# Nanobody design against a DUF7716 domain-containing protein from Sorangium cellulosum

Target sequence: MAKLLDLITNIDQLDREDVICAKPEWHPDSEARVFRLTEDCRVPDEATSLGYKYFLEVDIIRQVLEEFRSRPDASINEKCERIIHYATYDA

Starting nanobody, numbered sequentially along the chain: QVQLQESGGGLVQAGGSLKLSCTASGLTFSRIRAGWFRQIARKKREFVASIKGRTGFTNYLDSVKGRFIISRDDAKNTLYLQMNSLKPEDTAVYYCAARVKPGLLGDIEDVDYWGQGTQVTVSS

Predicted structure:
């Protein structure tokens, strides 16, 4: 069972066109899974039926993580919390 | 109060191009997910394209990918849809759409604010 923290840790192994969905409330240990958006850019019914909600596209997470290139001391938990904040507040 | 105003629709020959514009008041495109939907006659509105706030990440309906380009001018608070290689099946009313809450913009239920629509007609 994948955690949000684990997916973010391994983000470079994921297809940039995929989306992460996670079970709320979101924290680093939240249950999370990778899906592909439908042709019309919706979360697949499979995900919603299992209780997953849209979190962020993989490519968006990679773009936000660029902030940490100048901070090699940042922990994975710090990065994960930043991504959760972005997903929650669109900022 | 939020208002979205489209322009740029019209009649064009198949293979031609049009550029749609949407100006906004009461919201800032660079802080939200915004995009375009279209309504082909007597059908429900369908997603066409979106662009996400600060990252500029774009999504497209598969059938328009490579032909349509969504973009934004933040200084003018204006959203664009460049439509190239137009086909008769692209004939529709095109709507500017905005979602102010975090999340995807792909279903009509995702949309918080709609424009009035602009007609695009592609003749064969």
């Amino acid at each position: 069972m994948a955690k949000l923290l684990d997916l973010i840790t391994n983000i470079d192994q994921l297809d940039r066109e995929d989306v992460i969905c996670a079970k709320p409330e979101w924290h680093p240990d939240s249950e999370a899974r990778v899906f592909r958006l439908t042709e019309d850019c919706r979360v697949p019914d499979e995900a919603t039926s299992l209780g997953y909600k849209y979190f962020l596209e993989v490519d968006i997470i990679r773009q936000v993580l660029e902030e940490f290139r100048s901070r090699p001391d940042a922990s994975i938990n710090e990065k994960c919390e930043r991504i959760i904040h972005y997903a929650t507040y669109d900022a | 109060q939020v208002q979205l105003q489209e322009s740029g629709g019209g009649l064009v020959q198949a293979g031609g191009s049009l550029k749609l514009s949407c100006t906004a008041s009461g919201l800032t495109f660079s802080r939200i997910r915004a995009g375009w939907f279209r309504q082909i006659a007597r059908k429900k509105r369908e997603f066409v394209a979106s662009i996400k706030g600060r990252t500029g990440f774009t999504n497209y309906l598969d059938s328009v990918k490579g032909r349509f380009i969504i973009s934004r001018d933040d200084a003018k608070n204006t959203l664009y849809l460049q439509m190239n290689s137009l086909k008769p099946e692209d004939t529709a009313v095109y709507y500017c759409a905005a979602r102010v809450k975090p999340g995807l913009l792909g279903d009509i239920e995702d949309v918080d604010y709609w424009g009035q629509g602009t007609q695009v007609t592609v003749s064969s």

All structures and effects described here are a model's predictions, plausible but never measured.

## The three binding loops

The first step changed the binder's Ile32 to Lys, Asn59 to Arg and Leu104 to Thr, one edit in each CDR. On the target, Ile32 had grazed Asp90, Asn59 had rested on Cys41, and Leu104 had lain against Leu37, Arg42 and Tyr54. The combination was predicted to impair binding severely, so the starting design remained the template, the best design so far. No reliable pose emerged. Shortening a leucine on a largely nonpolar patch may have been costly, but the three effects could not be separated.

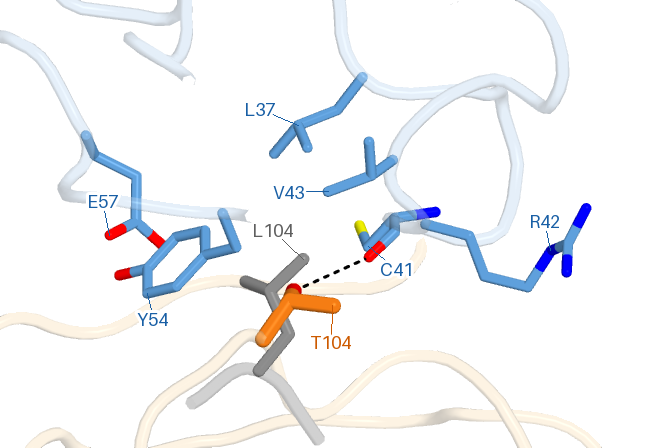
Leu104 to Thr near target Leu37, Arg42 and Tyr54, with the old side chain gray, the new one orange and target residues blue. Only one of the repeated predictions is pictured each time, with dashes for its possible hydrogen bonds; the description keeps to bonds found in a majority of the models.

In CDR2, Phe57 to Glu replaced a ring that had covered the target's Glu57, Asp59 and Ile60. This was predicted to diminish binding greatly, and the binder's placement became uncertain. The edit probably both removed packing and brought a negative charge up to two acidic side chains.

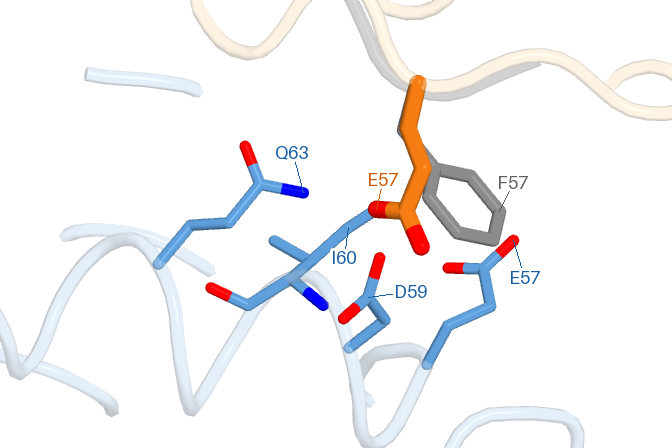
Phe57 to Glu, overlaid on the template's pose, beside target Glu57, Asp59 and Ile60.

The next step combined Thr55 to Val, Leu104 to Lys and Gly106 to His. Thr55 had lightly touched target Ile60, Gln63 and Tyr86, Leu104 had met target Leu37, Arg42 and Tyr54, and Gly106 had skimmed target Asp40, Cys41 and Arg42. Predicted binding fell sharply, with no dependable pose. A lysine near the target's Arg42 or a bulky ring in place of glycine could each have contributed.

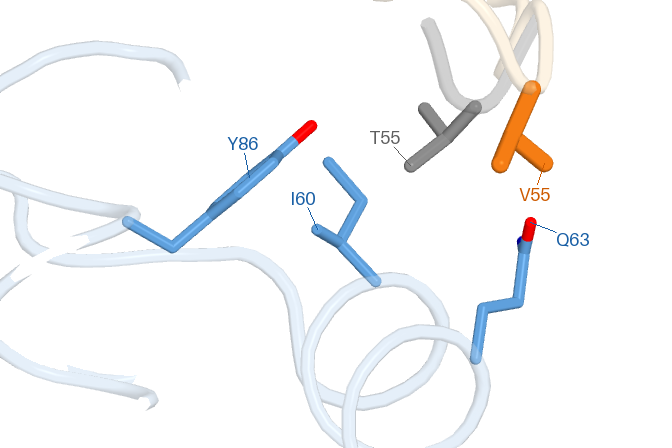
Thr55 to Val beside target Ile60, Gln63 and Tyr86.

Arg31 to Phe altered a CDR1 residue that had only brushed the target's Asp90. The edit was predicted to impair binding and left the pose unresolved. So faint a contact explained little, although a longer-range attraction to the aspartate may have been lost.

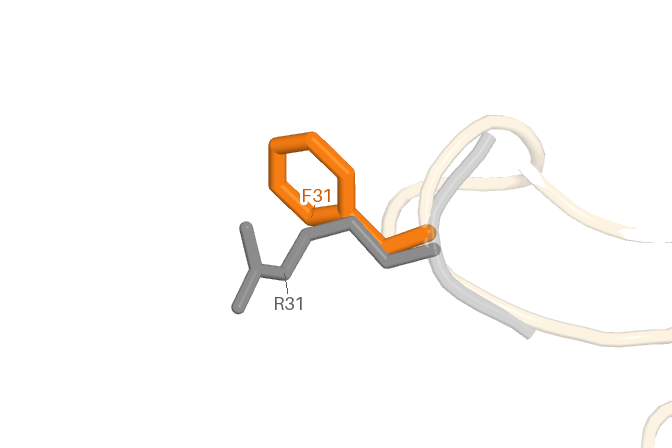
Arg31 to Phe, with no target residue near enough to draw.

Thr55 to Asp came with Gly106 to Ala. The threonine had sat at the edge of target Ile60, Gln63 and Tyr86, and the glycine at the edge of target Asp40, Cys41 and Arg42. The pair was predicted to boost binding, and both edits entered the template. Asp55 packed against target Ile60 and hydrogen-bonded to Tyr86, while Ala106 leaned on target Arg42. These gains apparently outweighed the lost packing of binder Phe47 on target Asp40 and binder Lys52 on target Tyr86, though neither edit could be credited alone.

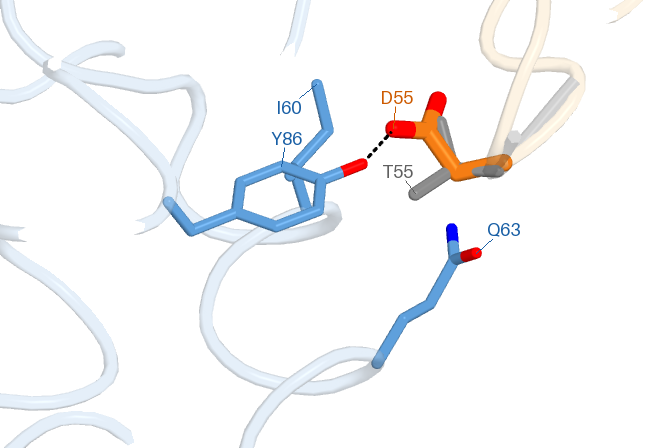
Thr55 to Asp with target Ile60, Gln63 and Tyr86.

## Around the target's Glu57, Ile60 and Asp90

Arg33 to Leu removed a CDR1 side chain that had formed a salt bridge with target Glu57 and a hydrogen bond to Tyr54. It was predicted to diminish binding drastically, and no trustworthy pose remained. Leucine can make neither interaction, which likely explained the loss.

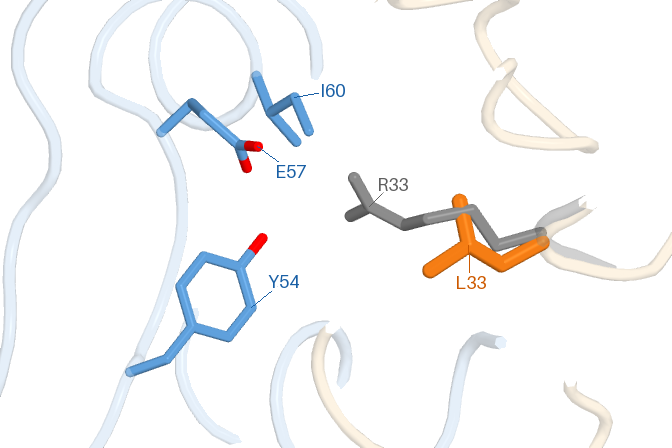
Arg33 to Leu, overlaid on the template's pose, near target Tyr54, Glu57 and Ile60.

Ile32 to Leu was paired with Asn59 to Phe. Ile32 had just reached the target's Ala91, and Asn59 had lain on its Cys41. Binding was predicted to be greatly impaired, and the model could not place the binder with confidence. The phenyl ring may have been too large for the space by Cys41, but the reshaped side chain at binder position 32 could not be excluded.

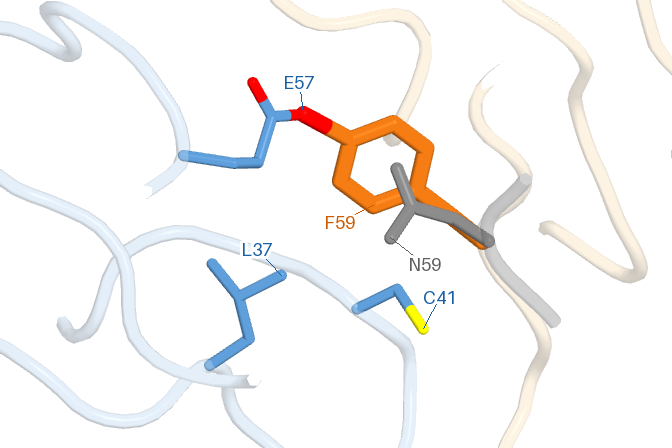
Asn59 to Phe among target Leu37, Cys41 and Glu57.

Lys52 to Thr shortened a CDR2 residue that had packed against target Ile60, formed a salt bridge with Asp90 and hydrogen-bonded to the backbone of Ala91. The edit was predicted to diminish binding. Thr52 scarcely reached Ile60, binder Asp55 lost its packing there, and binder Pro102 lost its packing on target Asp90. Lysine's length and charge seemed to support neighboring contacts as well as its own.

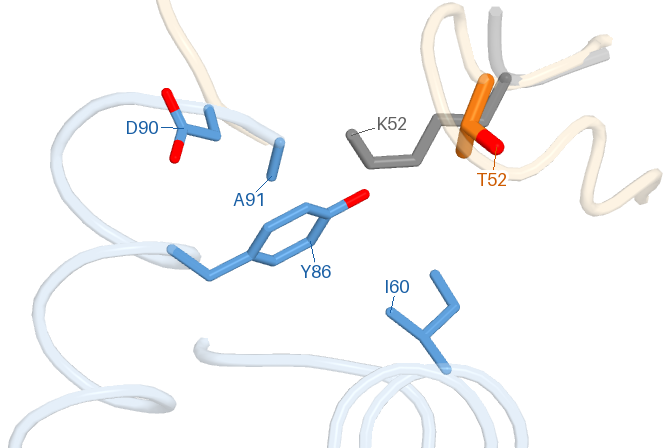
Lys52 to Thr near target Ile60, Tyr86, Asp90 and Ala91.

Asp55 to Leu exchanged the side chain that had touched target Ile60 and hydrogen-bonded to Tyr86. This step was predicted to impair binding heavily. Leu55 lay against target Gln63 instead, and binder Phe57 gained contact with Gln63 while leaving target Glu57. Binder Arg33 lost its bonds to target Tyr54 and Glu57, suggesting that a larger, nonpolar residue at position 55 had shifted the binder.

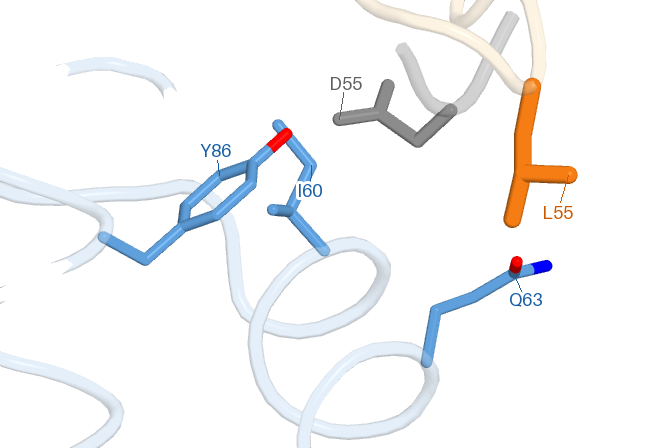
Asp55 to Leu beside target Ile60, Gln63 and Tyr86.

Lys52 to Phe was tried with Ala106 to Gly. The lysine had engaged target Ile60, Asp90 and Ala91, and the alanine target Arg42. A steep drop in binding was predicted, without a reliable pose. Because the starting design had tolerated Gly106, the likelier cause was a rigid, uncharged ring in place of the lysine.

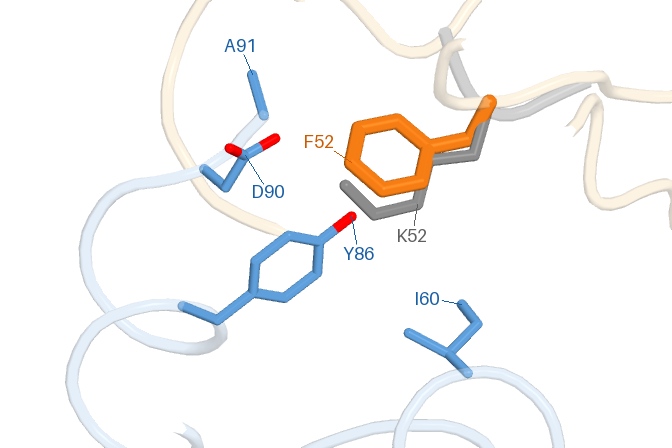
Lys52 to Phe, overlaid on the template's pose, near target Ile60, Asp90 and Ala91.

## The packing surfaces of CDR2 and CDR3

Ala106 to Lys lengthened the CDR3 side chain resting on the target's Arg42. It was predicted to diminish binding sharply, leaving the contacts undefined. A long, positive side chain probably crowded or repelled the arginine.

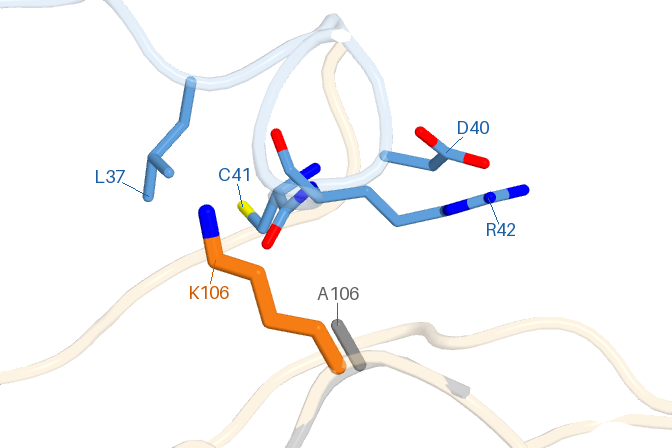
Ala106 to Lys, overlaid on the template's pose, by target Asp40, Cys41 and Arg42.

Phe57 to Tyr added a hydroxyl to the binder ring lying across target Glu57, Asp59 and Ile60. The edit was predicted to improve binding and joined the template. Tyr57 packed against the same residues, so the contacts did not explain the gain. A polar tip may simply have suited these partly charged surroundings.

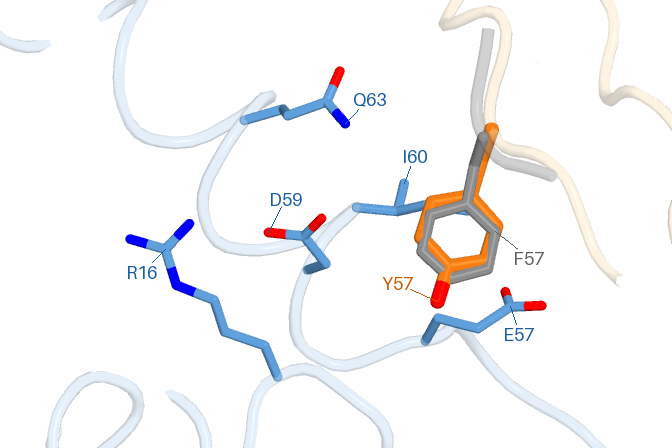
Phe57 to Tyr with target Arg16, Glu57, Asp59, Ile60 and Gln63.

Arg31 to Asn and Gly103 to Phe changed residues that had made glancing contact with target Asp90 and Tyr54, respectively. Together they were predicted to impair binding severely, and no convincing pose was found. The ring may have crowded Tyr54 or distorted CDR3, and the earlier edit at binder position 31 suggested that losing the arginine also had a cost.

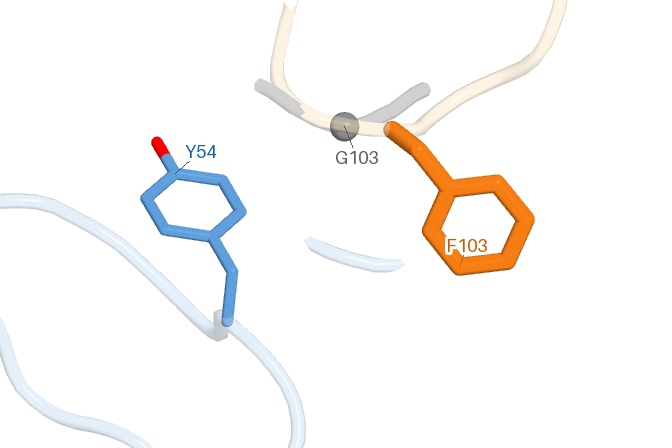
Gly103 to Phe, overlaid on the template's pose, beside target Tyr54.

Asn59 to Leu accompanied Pro102 to Ser. Asn59 had touched target Cys41 and hydrogen-bonded to Glu57, while Pro102 had lain along target Thr88, Tyr89 and Asp90. Predicted binding was essentially unchanged, and the template stayed as it was. Leu59 met target Leu37 and Cys41, Ser102 hydrogen-bonded to the backbone of target Thr88, and binder Lys52 regained contact with target Tyr86. One site traded a hydrogen bond for packing and the other did the reverse, so the effects may have balanced.

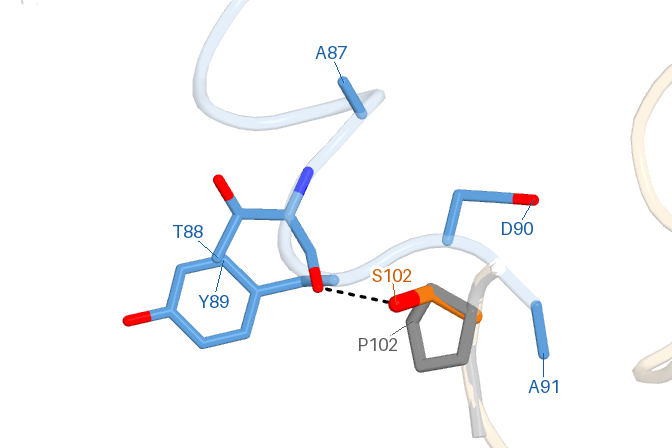
Pro102 to Ser along target Thr88, Tyr89 and Asp90.

Tyr57 to Val put a short, branched side chain where the ring had spanned target Glu57, Asp59 and Ile60. Binding was predicted to diminish greatly, and the pose became uncertain. Taken with the glutamate variant, this suggested that the site needed an aromatic ring's breadth and that nonpolar character alone was insufficient.

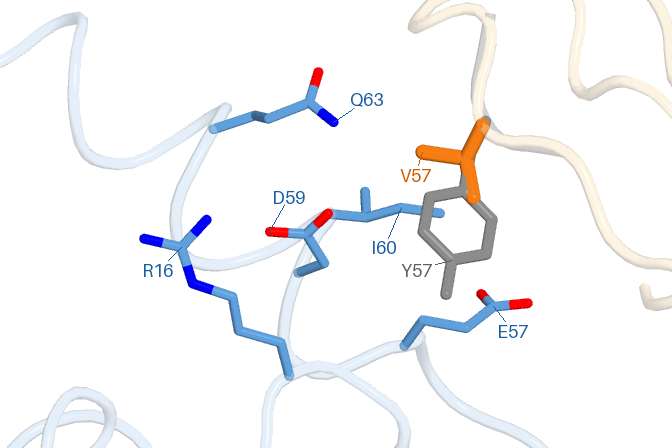
Tyr57 to Val, overlaid on the template's pose, beside target Glu57, Asp59 and Ile60.

## The target's C-terminal end

Arg54 to Leu was combined with Pro102 to Leu. Arg54 had brushed target Tyr86, Asp90 and Ala91, and Pro102 had rested on target Thr88, Tyr89 and Asp90. The step was predicted to impair binding strongly and gave no dependable pose. Losing a positive charge near Asp90 and adding bulk at binder position 102 were both plausible causes.

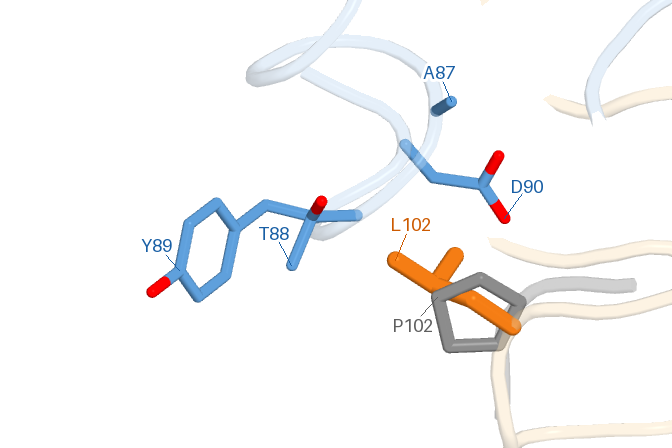
Pro102 to Leu, overlaid on the template's pose, near target Thr88, Tyr89 and Asp90.

Another step made Ile32 to Ser, Pro102 to Ala and Ile108 to Glu. Neither isoleucine had kept a steady contact with the target, whereas Pro102 had lain against its Thr88, Tyr89 and Asp90. The set was predicted to boost binding, and all three edits were carried forward. Ser32 grazed target Ala91, Ala102 packed against target Tyr89, and Glu108 made no lasting contact. Binder Gly53 also gained a backbone-to-backbone hydrogen bond with Ala91. The smaller side chains may have let the target's end settle against CDR2, but no single edit could be credited.

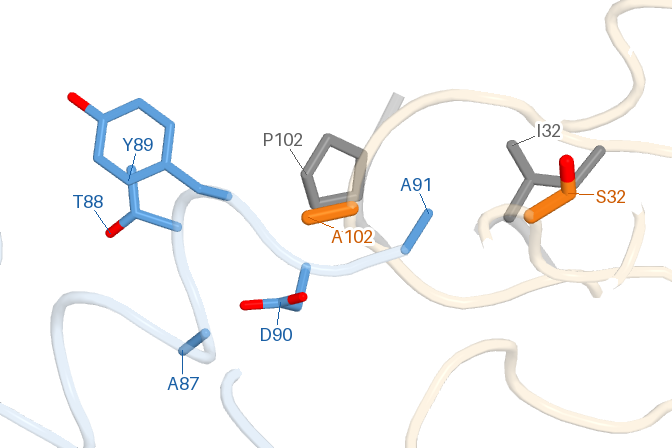
Pro102 to Ala and Ile32 to Ser near target Tyr89, Asp90 and Ala91.

## The whole interface

That template was the best design overall, predicted to improve binding greatly over the start. It carried Ile32 to Ser, Thr55 to Asp, Phe57 to Tyr, Pro102 to Ala, Gly106 to Ala and Ile108 to Glu.

Final nanobody: QVQLQESGGGLVQAGGSLKLSCTASGLTFSRSRAGWFRQIARKKREFVASIKGRDGYTNYLDSVKGRFIISRDDAKNTLYLQMNSLKPEDTAVYYCAARVKAGLLADEEDVDYWGQGTQVTVSS

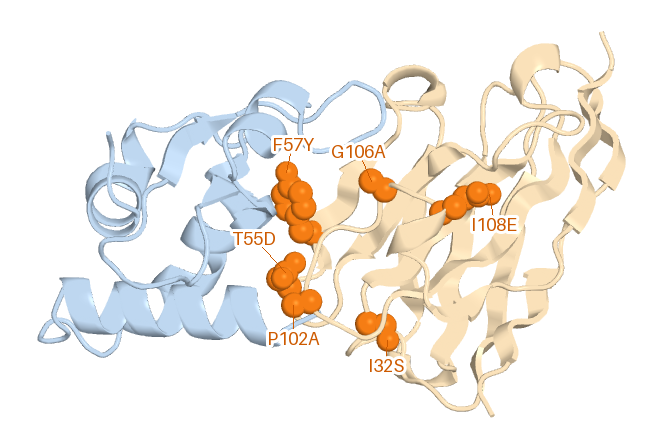
The final complex, with the target pale blue, the binder pale orange and side chains that differ from the start as orange spheres.

The predictions favored long, positive side chains facing the target's acids. Binder Arg33 bonded to target Glu57 and Tyr54, and binder Lys52 packed against target Ile60 and Ala91. In the final design, Lys52 hydrogen-bonded to the backbone of target Asp90, while binder Arg54 supplied the salt bridge. Around target Ile60, the model preferred an aromatic ring at binder position 57, with tyrosine ahead of phenylalanine, and a short hydrogen-bond acceptor, Asp55, facing target Tyr86.

In CDR3, the favored design had alanines at 102 and 106 against target Tyr89 and Arg42. It kept Leu104 on target Leu37 and Tyr54, although that leucine was only edited alongside other residues. Binder Asp107 paired with target Arg42, and framework residues Phe47, Leu61 and Asp62 lined the target's Glu39 to Cys41 loop, but none of these was varied.

The predictions argued against replacing binder Arg33 or Lys52 with uncharged residues, removing the ring at 57, or placing phenylalanine at 31, leucine at 55 or lysine at 106. Less certainly, since the evidence came from combined edits, they also disfavored polar residues at 104, arginine or phenylalanine at 59, and added bulk at 102 or 103.